# Nanobody substitutions against an actinomycete carrier domain-containing protein

The target was a carrier domain-containing protein from Actinomycetes, and the sequence used may represent a single domain of it. The binding site was a largely helical surface with flanking loops, where hydrophobic side chains lay among acidic ones.

Target sequence: MWSHGGRRENGVPESNVLDEVVRLIVEVVGEDVLVGIEITPATTFSDDLGLESIEFVALADRLRERYGDKVDLVAFLGEMDIDQIMAMTVGRLVDHIEARPVVSTG

Starting nanobody (VHH): QVQLQESGGGLVQAGGSLRLSCAASGNALGLVILGWYRQAPGKEREFVAAINLSGSTKYADSVKGRFTISRDNAKNTVYLQMNSLKPEDTAVYYCASGFGAYWGQGTQVTVSS

Backbone model:
Amino acid sequence: MWSHGGRRENGVPESNVLDEVVRLIVEVVGEDVLVGIEITPATTFSDDLGLESIEFVALADRLRERYGDKVDLVAFLGEMDIDQIMAMTVGRLVDHIEARPVVSTG
Amino acid sequence: QVQLQESGGGLVQAGGSLRLSCAASGNALGLVILGWYRQAPGKEREFVAAINLSGSTKYADSVKGRFTISRDNAKNTVYLQMNSLKPEDTAVYYCASGFGAYWGQGTQVTVSS
């Protein structure tokens, strides 16, 4: 099995994006809120995780801090209305982050 | 991290019009969607209208066709034009941002019959 020292792809220097998004969700909502919940790419922020708006803003801020030089999260979310954002799956957010090349144009 | 300042509330007769304004400032993620919520006495706060950075809008069914939301992205200011006002529209109107995470102080709108 590939060890964590050899997990680099395309210059991304850490664990995969899904793992990082899951970690940040746990930090924002707390582990006790997530008891009995498996977070997968199909998990929705609103219906499945019950994320409140302030929690989603906190998550998005942490993701912008972590990945903001690779993706423009303001632009991504700025094309969506509230219903689209709250119905978004974890996988859709992960896919957007992973699809952006390291040298993407702003 | 977001500051919101409403203006434009007041007393108006049924059938009349009123225009609310809200100046917003702060974190860009918090300003992606700007909107309005309202809370009538003894009721839960309810969504009224929202507008994203690209200008796409969404309205509650109860206000559709009567209210128009708009924004000036250069000033981060959102407006709510309220026409054909009804007594049922009486409420405190809150400017909101950050997908509902941040709120202004509210401005009272009172529609008399």
């Amino acid at each position: 099995m590939w060890s964590h020292g050899g997990r680099r792809e395309n210059g991304v220097p850490e664990s995969n994006v899904l793992d990082e998004v899951v970690r940040l969700i746990v930090e924002v909502v707390g582990e006790d809120v997530l008891v009995g919940i498996e977070i997968t790419p199909a998990t929705t922020f609103s219906d499945d995780l019950g994320l409140e708006s302030i929690e989603f803003v906190a998550l998005a801020d942490r993701l912008r801090e972590r990945y903001g030089d690779k993706v423009d999260l303001v632009a991504f979310l700025g094309e969506m209305d509230i219903d689209q954002i709250m119905a978004m799956t974890v996988g859709r957010l992960v896919d957007h982050i992973e699809a952006r090349p390291v040298v993407s144009t702003g | 991290q977001v500051q919101l300042q409403e203006s434009g509330g007041g007393l108006v007769q049924a059938g009349g019009s009123l225009r609310l304004s809200c100046a917003a400032s702060g974190n860009a993620l918090g300003l992606v969607i700007l909107g309005w919520y309202r809370q009538a006495p003894g009721k839960e706060r309810e969504f009224v209208a929202a507008i994203n950075l690209s200008g796409s809008t969404k309205y509650a069914d109860s206000v559709k066709g009567r209210f128009t939301i708009s924004r000036d992205n250069a000033k981060n200011t959102v407006y709510l034009q309220m026409n054909s006002l009804k007594p049922e529209d009486t409420a405190v109107y809150y400017c909101a941002s950050g997908f509902g995470a941040y709120w202004g102080q509210g401005t009272q709108v009172t529609v008399s019959s």

All structures and binding effects described here were computed, and none were measured. Residues are numbered sequentially along each chain, without an antibody numbering scheme.

In the starting model, the binder's CDR1 lay against target residues including A60, R64, V74 and L77. CDR2 reached target G78 and D83, while CDR3 covered target S53, I54, F56 and V57. Each candidate was made from and compared with the reference, the most favored design up to that point. All substitutions were in the binder.

## Candidate 1: N27Y and G100Y

Predicted affinity decreased with N27Y and G100Y. In the reference, CDR1 residue N27 hydrogen-bonded to target R64, and CDR3 residue G100 only grazed target S53. The candidate could not be placed reliably on the target. Either losing the amide or adding bulk at the glycine may have been responsible.

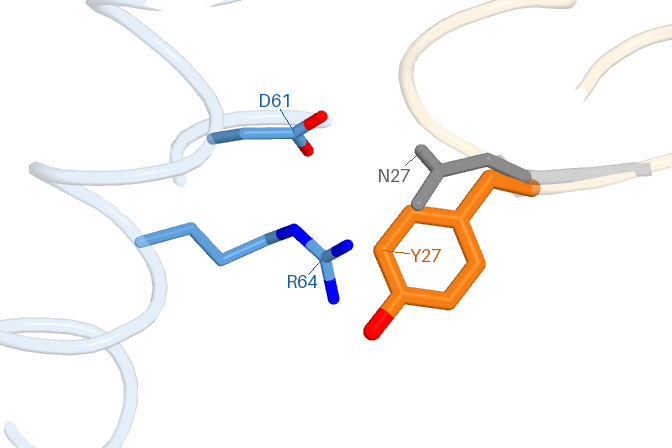
N27Y is overlaid on the reference pose near target D61 and R64, with the old side chain gray, the new one orange and target residues blue. In every panel, a dashed line is a polar contact in that particular model; the text follows the consensus of the predictions, so the two can differ.

## Candidate 2: L53R and G100P

The calculation disfavored L53R with G100P. Binder L53, in CDR2, had rested against target G78, and G100 had skimmed target S53. No dependable binding geometry emerged. Arginine put a charge in place of a nonpolar contact and proline restricted the CDR3 backbone, but their effects could not be separated.

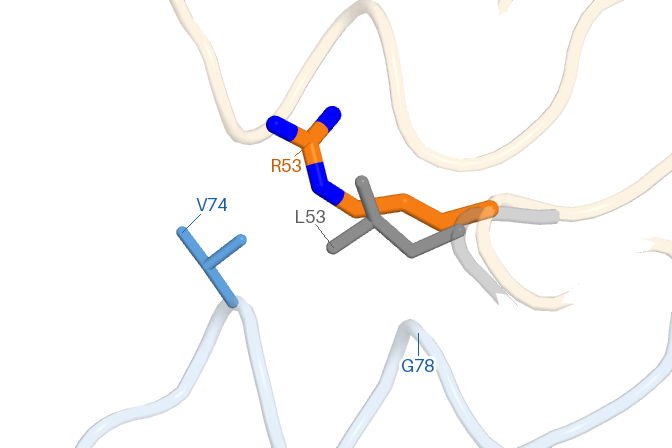
L53R is shown with target V74 and G78.

## Candidate 3: L29Y

L29Y was predicted to impair binding severely. This CDR1 leucine had nestled among target A60, D61, R64, L73 and V74, and the tyrosine variant had no well-defined pose. A rigid ring with a polar tip probably fitted this patch less well than a branched aliphatic chain.

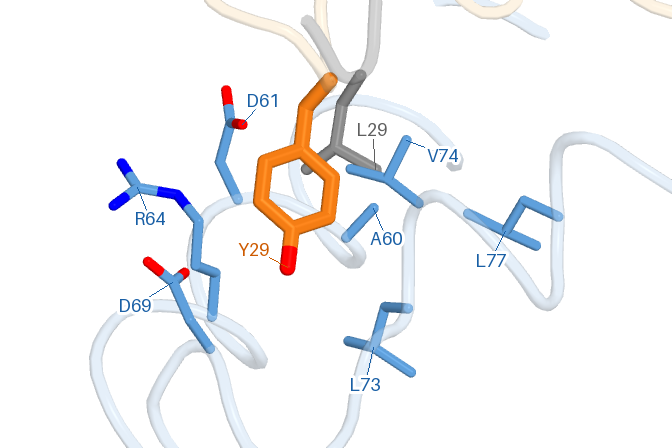
L29Y is shown among target residues including A60, D61, R64, L73 and V74.

## Candidate 4: G100L

With G100L alone, predicted affinity decreased. Binder G100 had made only marginal contact with target S53, yet replacing it left the complex uncertain. Together with the tyrosine and proline candidates, this suggested that CDR3 needed either the small size of glycine or its backbone freedom.

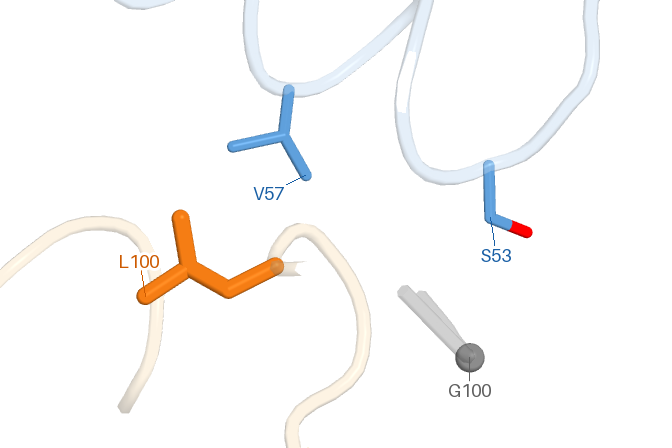
G100L is overlaid on the reference pose beside target S53 and V57.

## Candidate 5: L29N and F99Y

The pair L29N and F99Y was strongly disfavored by the calculation. Binder L29 had occupied the patch around target L73 and V74. In CDR3, F99 had contacted target S53, F56, V57 and I85, and formed a backbone hydrogen bond with S53. The candidate's placement was unreliable. Both substitutions brought polar groups into mostly hydrophobic contacts, so either could have been costly.

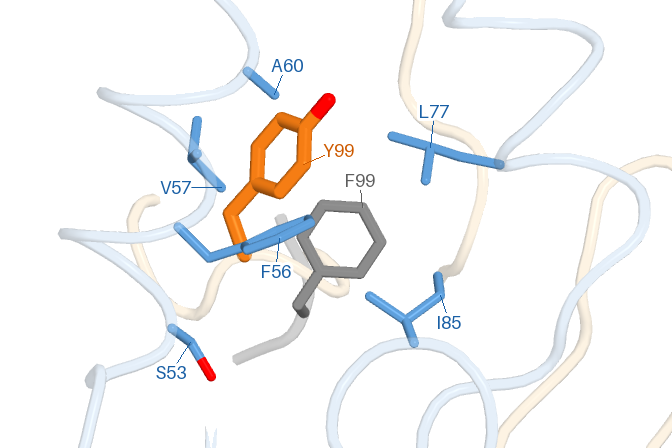
F99Y is overlaid on the reference pose near target S53, F56, V57 and I85.

## Candidate 6: L29W and F99Y

Combining L29W with F99Y caused a large decrease in predicted affinity. No trustworthy pose was found to replace the contacts of L29 around target V74 and of F99 around target F56. Tryptophan is hydrophobic but may have been too large for the leucine's place, although the accompanying F99Y left this unproven.

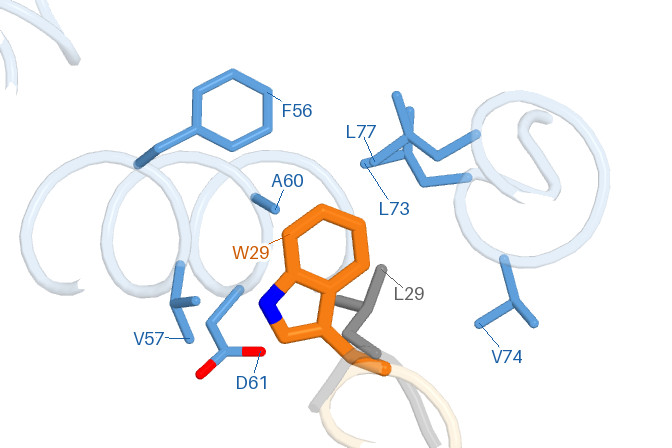
L29W is shown with target residues including F56, V57, A60, L73 and V74.

## Candidate 7: N52A and A101D

N52A and A101D together were predicted to improve binding, and this candidate became the reference. In CDR2, N52 had only brushed the target stretch from G78 to D81, whereas the new alanine sat against target I82. In CDR3, A101 had touched target S53 and I54. The new aspartate hydrogen-bonded to the backbone of both and to the S53 side chain, though it also came close to the like-charged target E52.

A carboxylate is a good partner for exposed backbone NH groups and serine hydroxyls, which may have outweighed that repulsion. Neither substitution was tested alone, however, and the whole pose shifted. Binder N27 exchanged its hydrogen bond to target R64 for contact with V57, while binder L29 left target A60 and R64 and gained F56 and V57.

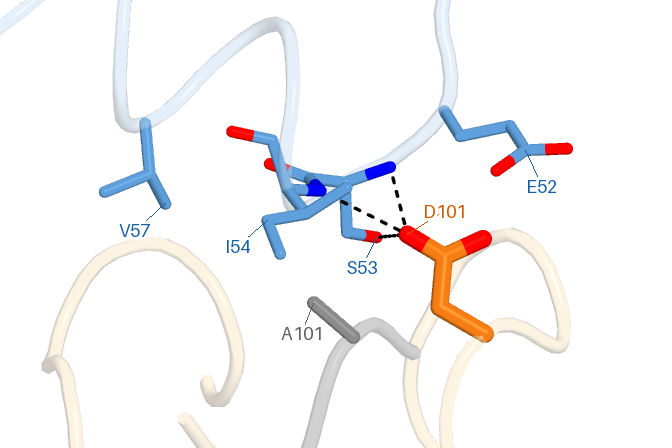
A101D is shown with target E52, S53, I54 and V57.

## Candidate 8: A52F and L53W

Predicted affinity decreased sharply with A52F and L53W. Binder A52 had lain against target I82 and binder L53 against target G78, and the variant gave no credible pose. Adjacent aromatic rings probably demanded more room than this close approach of CDR2 allowed.

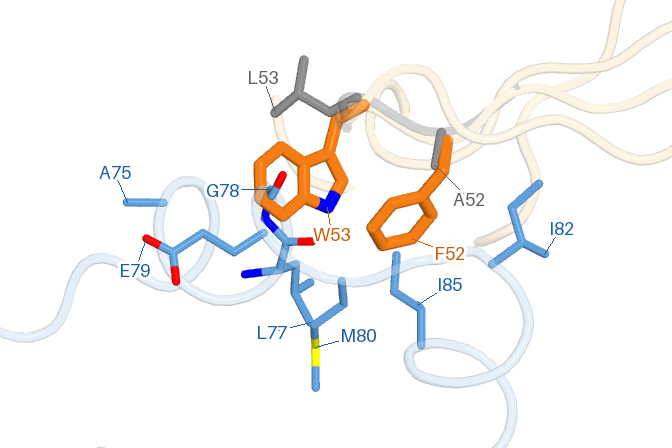
A52F and L53W are overlaid on the reference pose near target L77, G78, M80 and I82.

## Candidate 9: V32Y and D101T

The calculation strongly disfavored V32Y with D101T. CDR1 residue V32 had contacted target L77, and D101 had hydrogen-bonded to target S53 and I54. The resulting complex was poorly defined. Threonine removed the charge clash with target E52, but probably could not reproduce the carboxylate's hydrogen bonds. Crowding by the tyrosine was also possible.

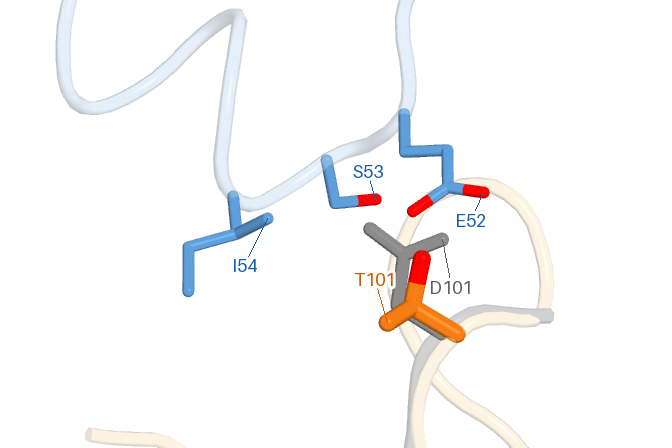
D101T is overlaid on the reference pose beside target E52, S53 and I54.

## Candidate 10: S56R

S56R produced a large drop in predicted affinity. This CDR2 serine had touched target D81 and hydrogen-bonded to the backbone of target I82. With arginine, the binding geometry became uncertain. The nearby acid might have suited a positive charge, but a short hydroxyl-bearing side chain apparently mattered more.

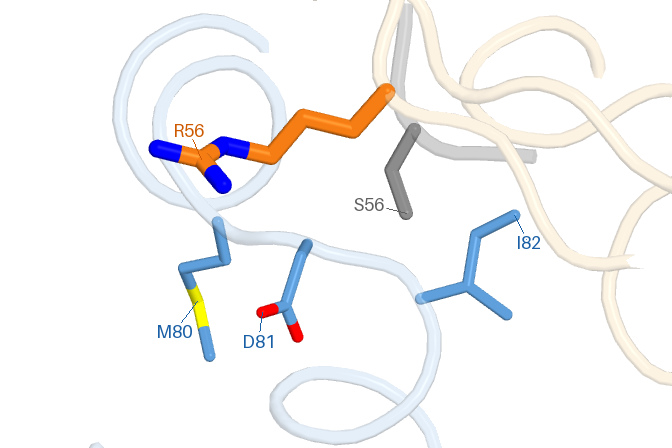
S56R is shown with target M80, D81 and I82.

## Candidate 11: V32L

V32L left predicted affinity essentially unchanged, and the reference was retained. Leucine met target L77 just as valine had. Elsewhere, binder Y102 gained contact with target S53, while binder L29 lost target F56. The position seemed to accept a slightly longer aliphatic chain without benefiting from it.

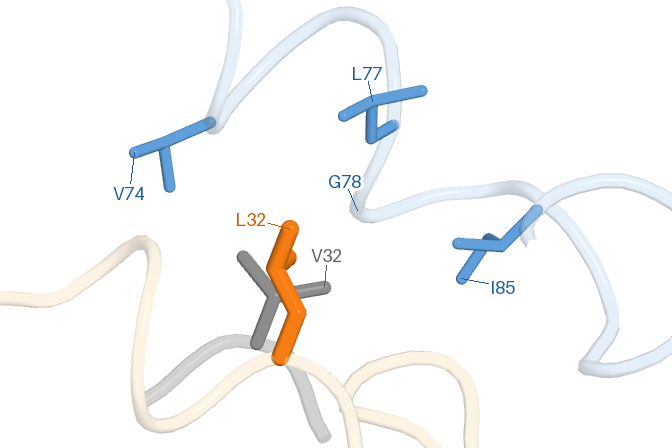
V32L is shown with target V74, L77, G78 and I85.

## Candidate 12: A50F and L53Y

A50F with L53Y was predicted to impair binding. At CDR2 position 50, phenylalanine made no more than the glancing contact with target I82 that alanine had made. Binder Y53 gave up the leucine's contact with target G78 and only grazed V74. The rings thus added bulk without adding packing, a plausible reason for the decline.

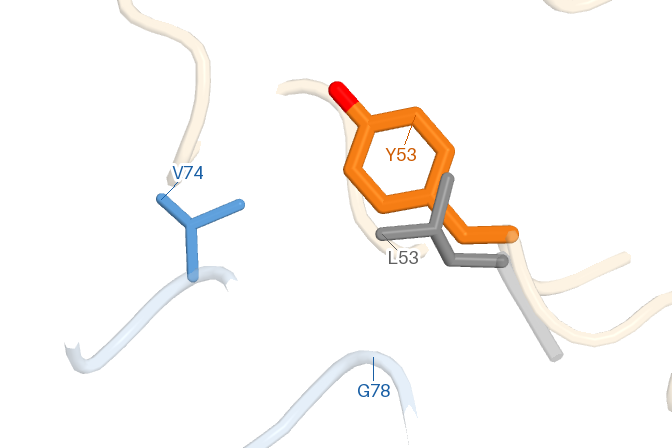
L53Y is shown with target V74 and G78.

## Candidate 13: S54D

The calculation was indifferent to S54D, which was not carried forward. CDR2 residue S54 had hydrogen-bonded to the backbone of target M80. Aspartate instead lay against target D81, and binder Y102 picked up target S53. The hydrogen bond appeared dispensable, though the contacts did not explain why neighboring acids carried no evident penalty.

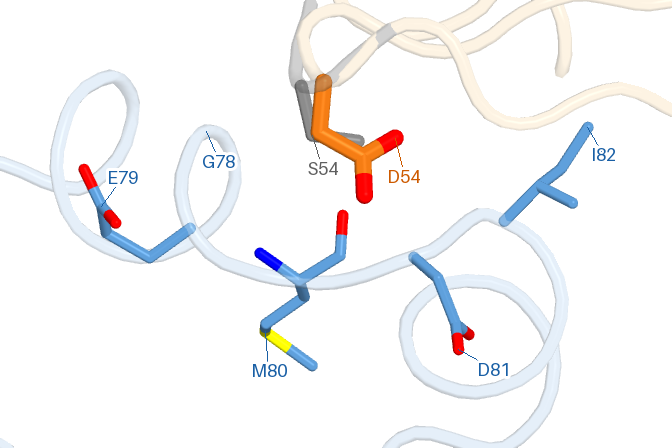
S54D is shown beside the target stretch from G78 to I82.

## Candidate 14: S56V

Predicted affinity decreased greatly with S56V, and no reliable pose remained. Valine is only modestly larger than serine, but lacks a hydroxyl to bond with the backbone of target I82. As with arginine, the result suggested that binder position 56 needed a small polar group beside target D81 and I82.

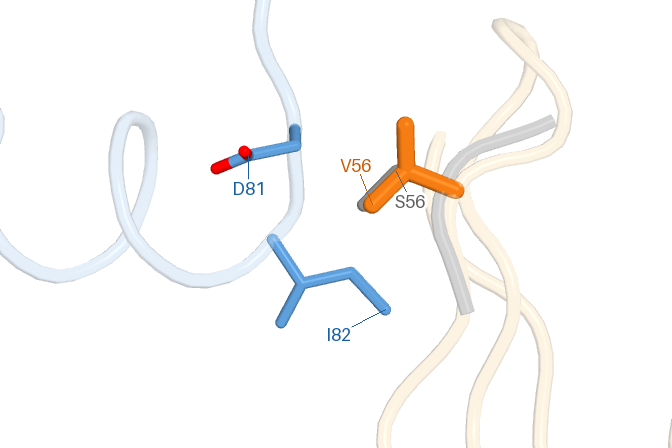
S56V is shown with target D81 and I82.

## Candidate 15: S56I and F99L

S56I plus F99L was heavily disfavored by the calculation. In the reference, binder S56 bonded to the target I82 backbone and F99 lay against target E52, S53 and M86. The candidate could not be positioned with confidence. Given the valine result, isoleucine could have accounted for the loss by itself, leaving the effect of F99L unknown.

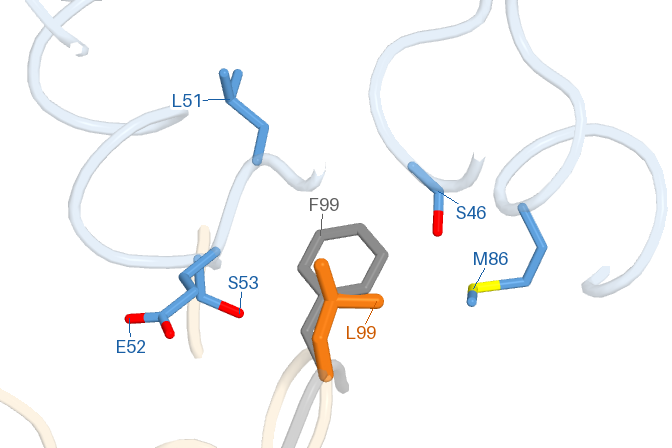
F99L is overlaid on the reference pose near target L51, E52, S53 and M86.

## Candidate 16: G30L

Predicted affinity increased with G30L, making this candidate the reference. The CDR1 glycine had made no consistent contact, whereas leucine reached target S53 and V57. Covering more of this helical surface with a nonpolar side chain was the likely source of the gain. Binder A28 lost contact with target V74, but D101 was no longer close to the negative charge of target E52, which may also have helped.

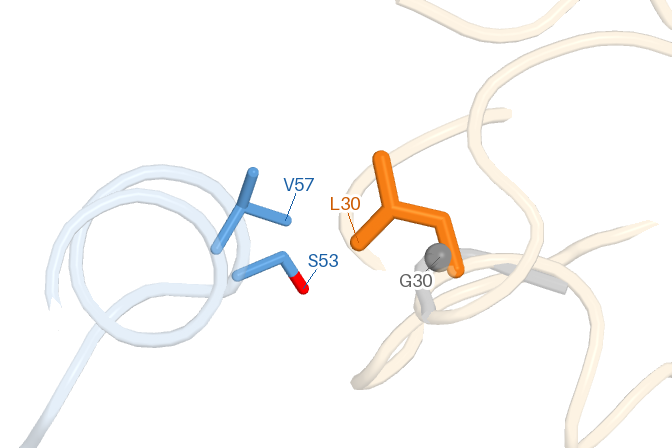
G30L is shown with target S53 and V57.

## Candidate 17: L29V and F99Y

L29V together with F99Y was predicted to impair binding. Binder L29 had bridged target F56 and V57 on one side and L73 and V74 on the other, and the shorter valine kept only F56 and V57. Binder Y99 retained the contacts with target E52 and S53, including the backbone hydrogen bond, but exchanged L51 and F56 for M86. Either loss of hydrophobic contact could have contributed.

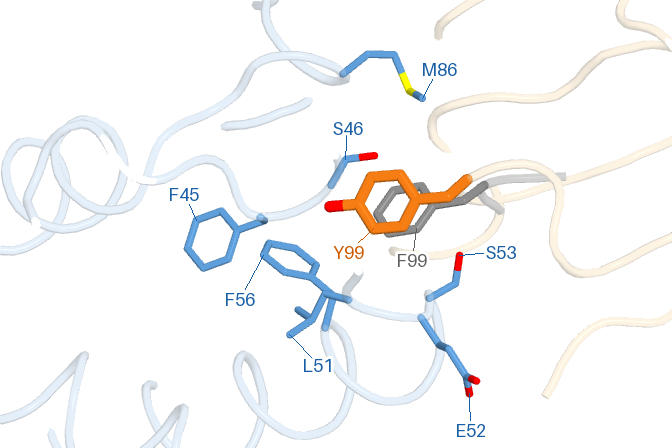
F99Y is shown among target residues including L51, E52, S53, F56 and M86.

## Candidate 18: S54G

Predicted affinity held about steady with S54G, so the reference stayed. The serine's hydrogen bond to the target M80 backbone gave way to a faint contact with target G78, and binder V32 gained target V74. Like the aspartate variant, this suggested that the bond contributed little.

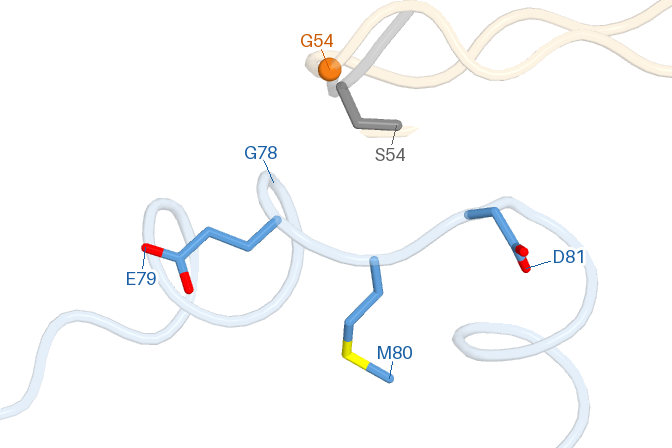
S54G is shown with target G78, E79, M80 and D81.

## Candidate 19: V32F and I33V

The calculation disfavored V32F with I33V. In CDR1, F32 kept the valine's contact with target L77 and extended to I85. Position 33 meanwhile moved from target I85 to M86. The ring may have displaced its neighbor from a better fit, but the contacts did not clearly explain the decrease.

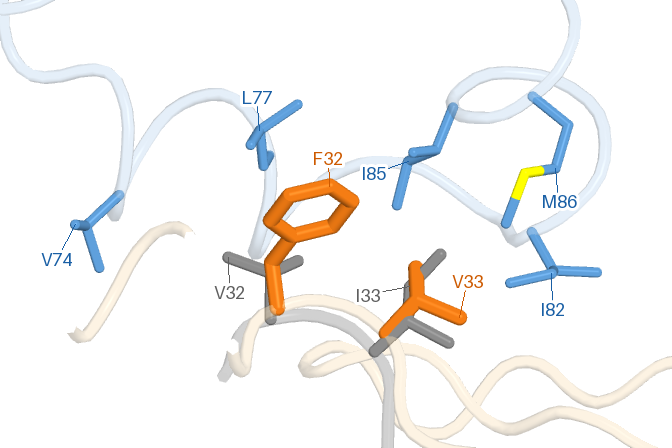
V32F and I33V are shown with target V74, L77, I82, I85 and M86.

## The resulting design

Candidate 16 was the most favored design overall, carrying G30L, N52A and A101D. Its predicted binding was much stronger than that of the starting nanobody, and its interface was modelled with moderate confidence.

Final sequence: QVQLQESGGGLVQAGGSLRLSCAASGNALLLVILGWYRQAPGKEREFVAAIALSGSTKYADSVKGRFTISRDNAKNTVYLQMNSLKPEDTAVYYCASGFGDYWGQGTQVTVSS

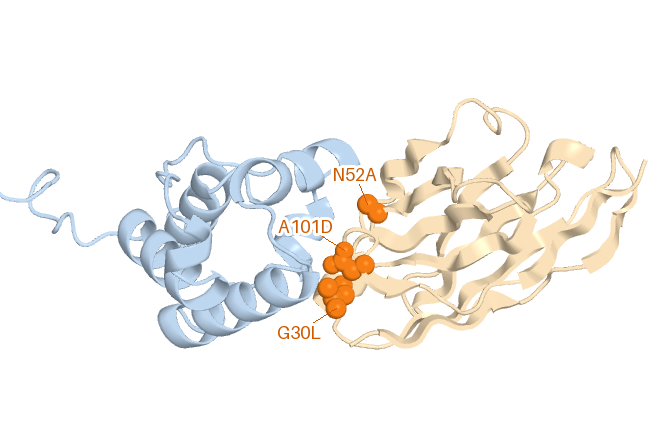
The whole final complex is shown with the target pale blue, the binder pale orange and side chains that differ from the start as orange spheres.

## What the predictions favored at this site

The predictions favored aliphatic CDR1 side chains across the target's hydrophobic surface. Binder L29 spanned target F56, V57, L73 and V74, and L30 covered target S53 and V57. Valine or leucine at binder position 32 suited target L77, with binder I33 against target I85.

In CDR2, compact residues were preferred near target I82: alanine at binder position 52 and especially serine at 56, which bonded to the backbone. Binder L53 against target G78 and the salt bridge from binder K58 to target D83 completed this side. Binder position 54 tolerated serine, aspartate or glycine.

In CDR3, the favored arrangement was F99 against target L51 through S53 and F56, glycine at 100, and D101 hydrogen-bonding to target S53. Support for A52 and D101 was joint, and F99 was never replaced alone.

The predictions argued against replacing binder L29, S56 or G100, and against adding bulk indiscriminately. Every candidate that introduced an aromatic residue was disfavored, although most of those carried a second substitution. The one isolated gain came from placing a leucine where the binder had left nonpolar target surface within reach.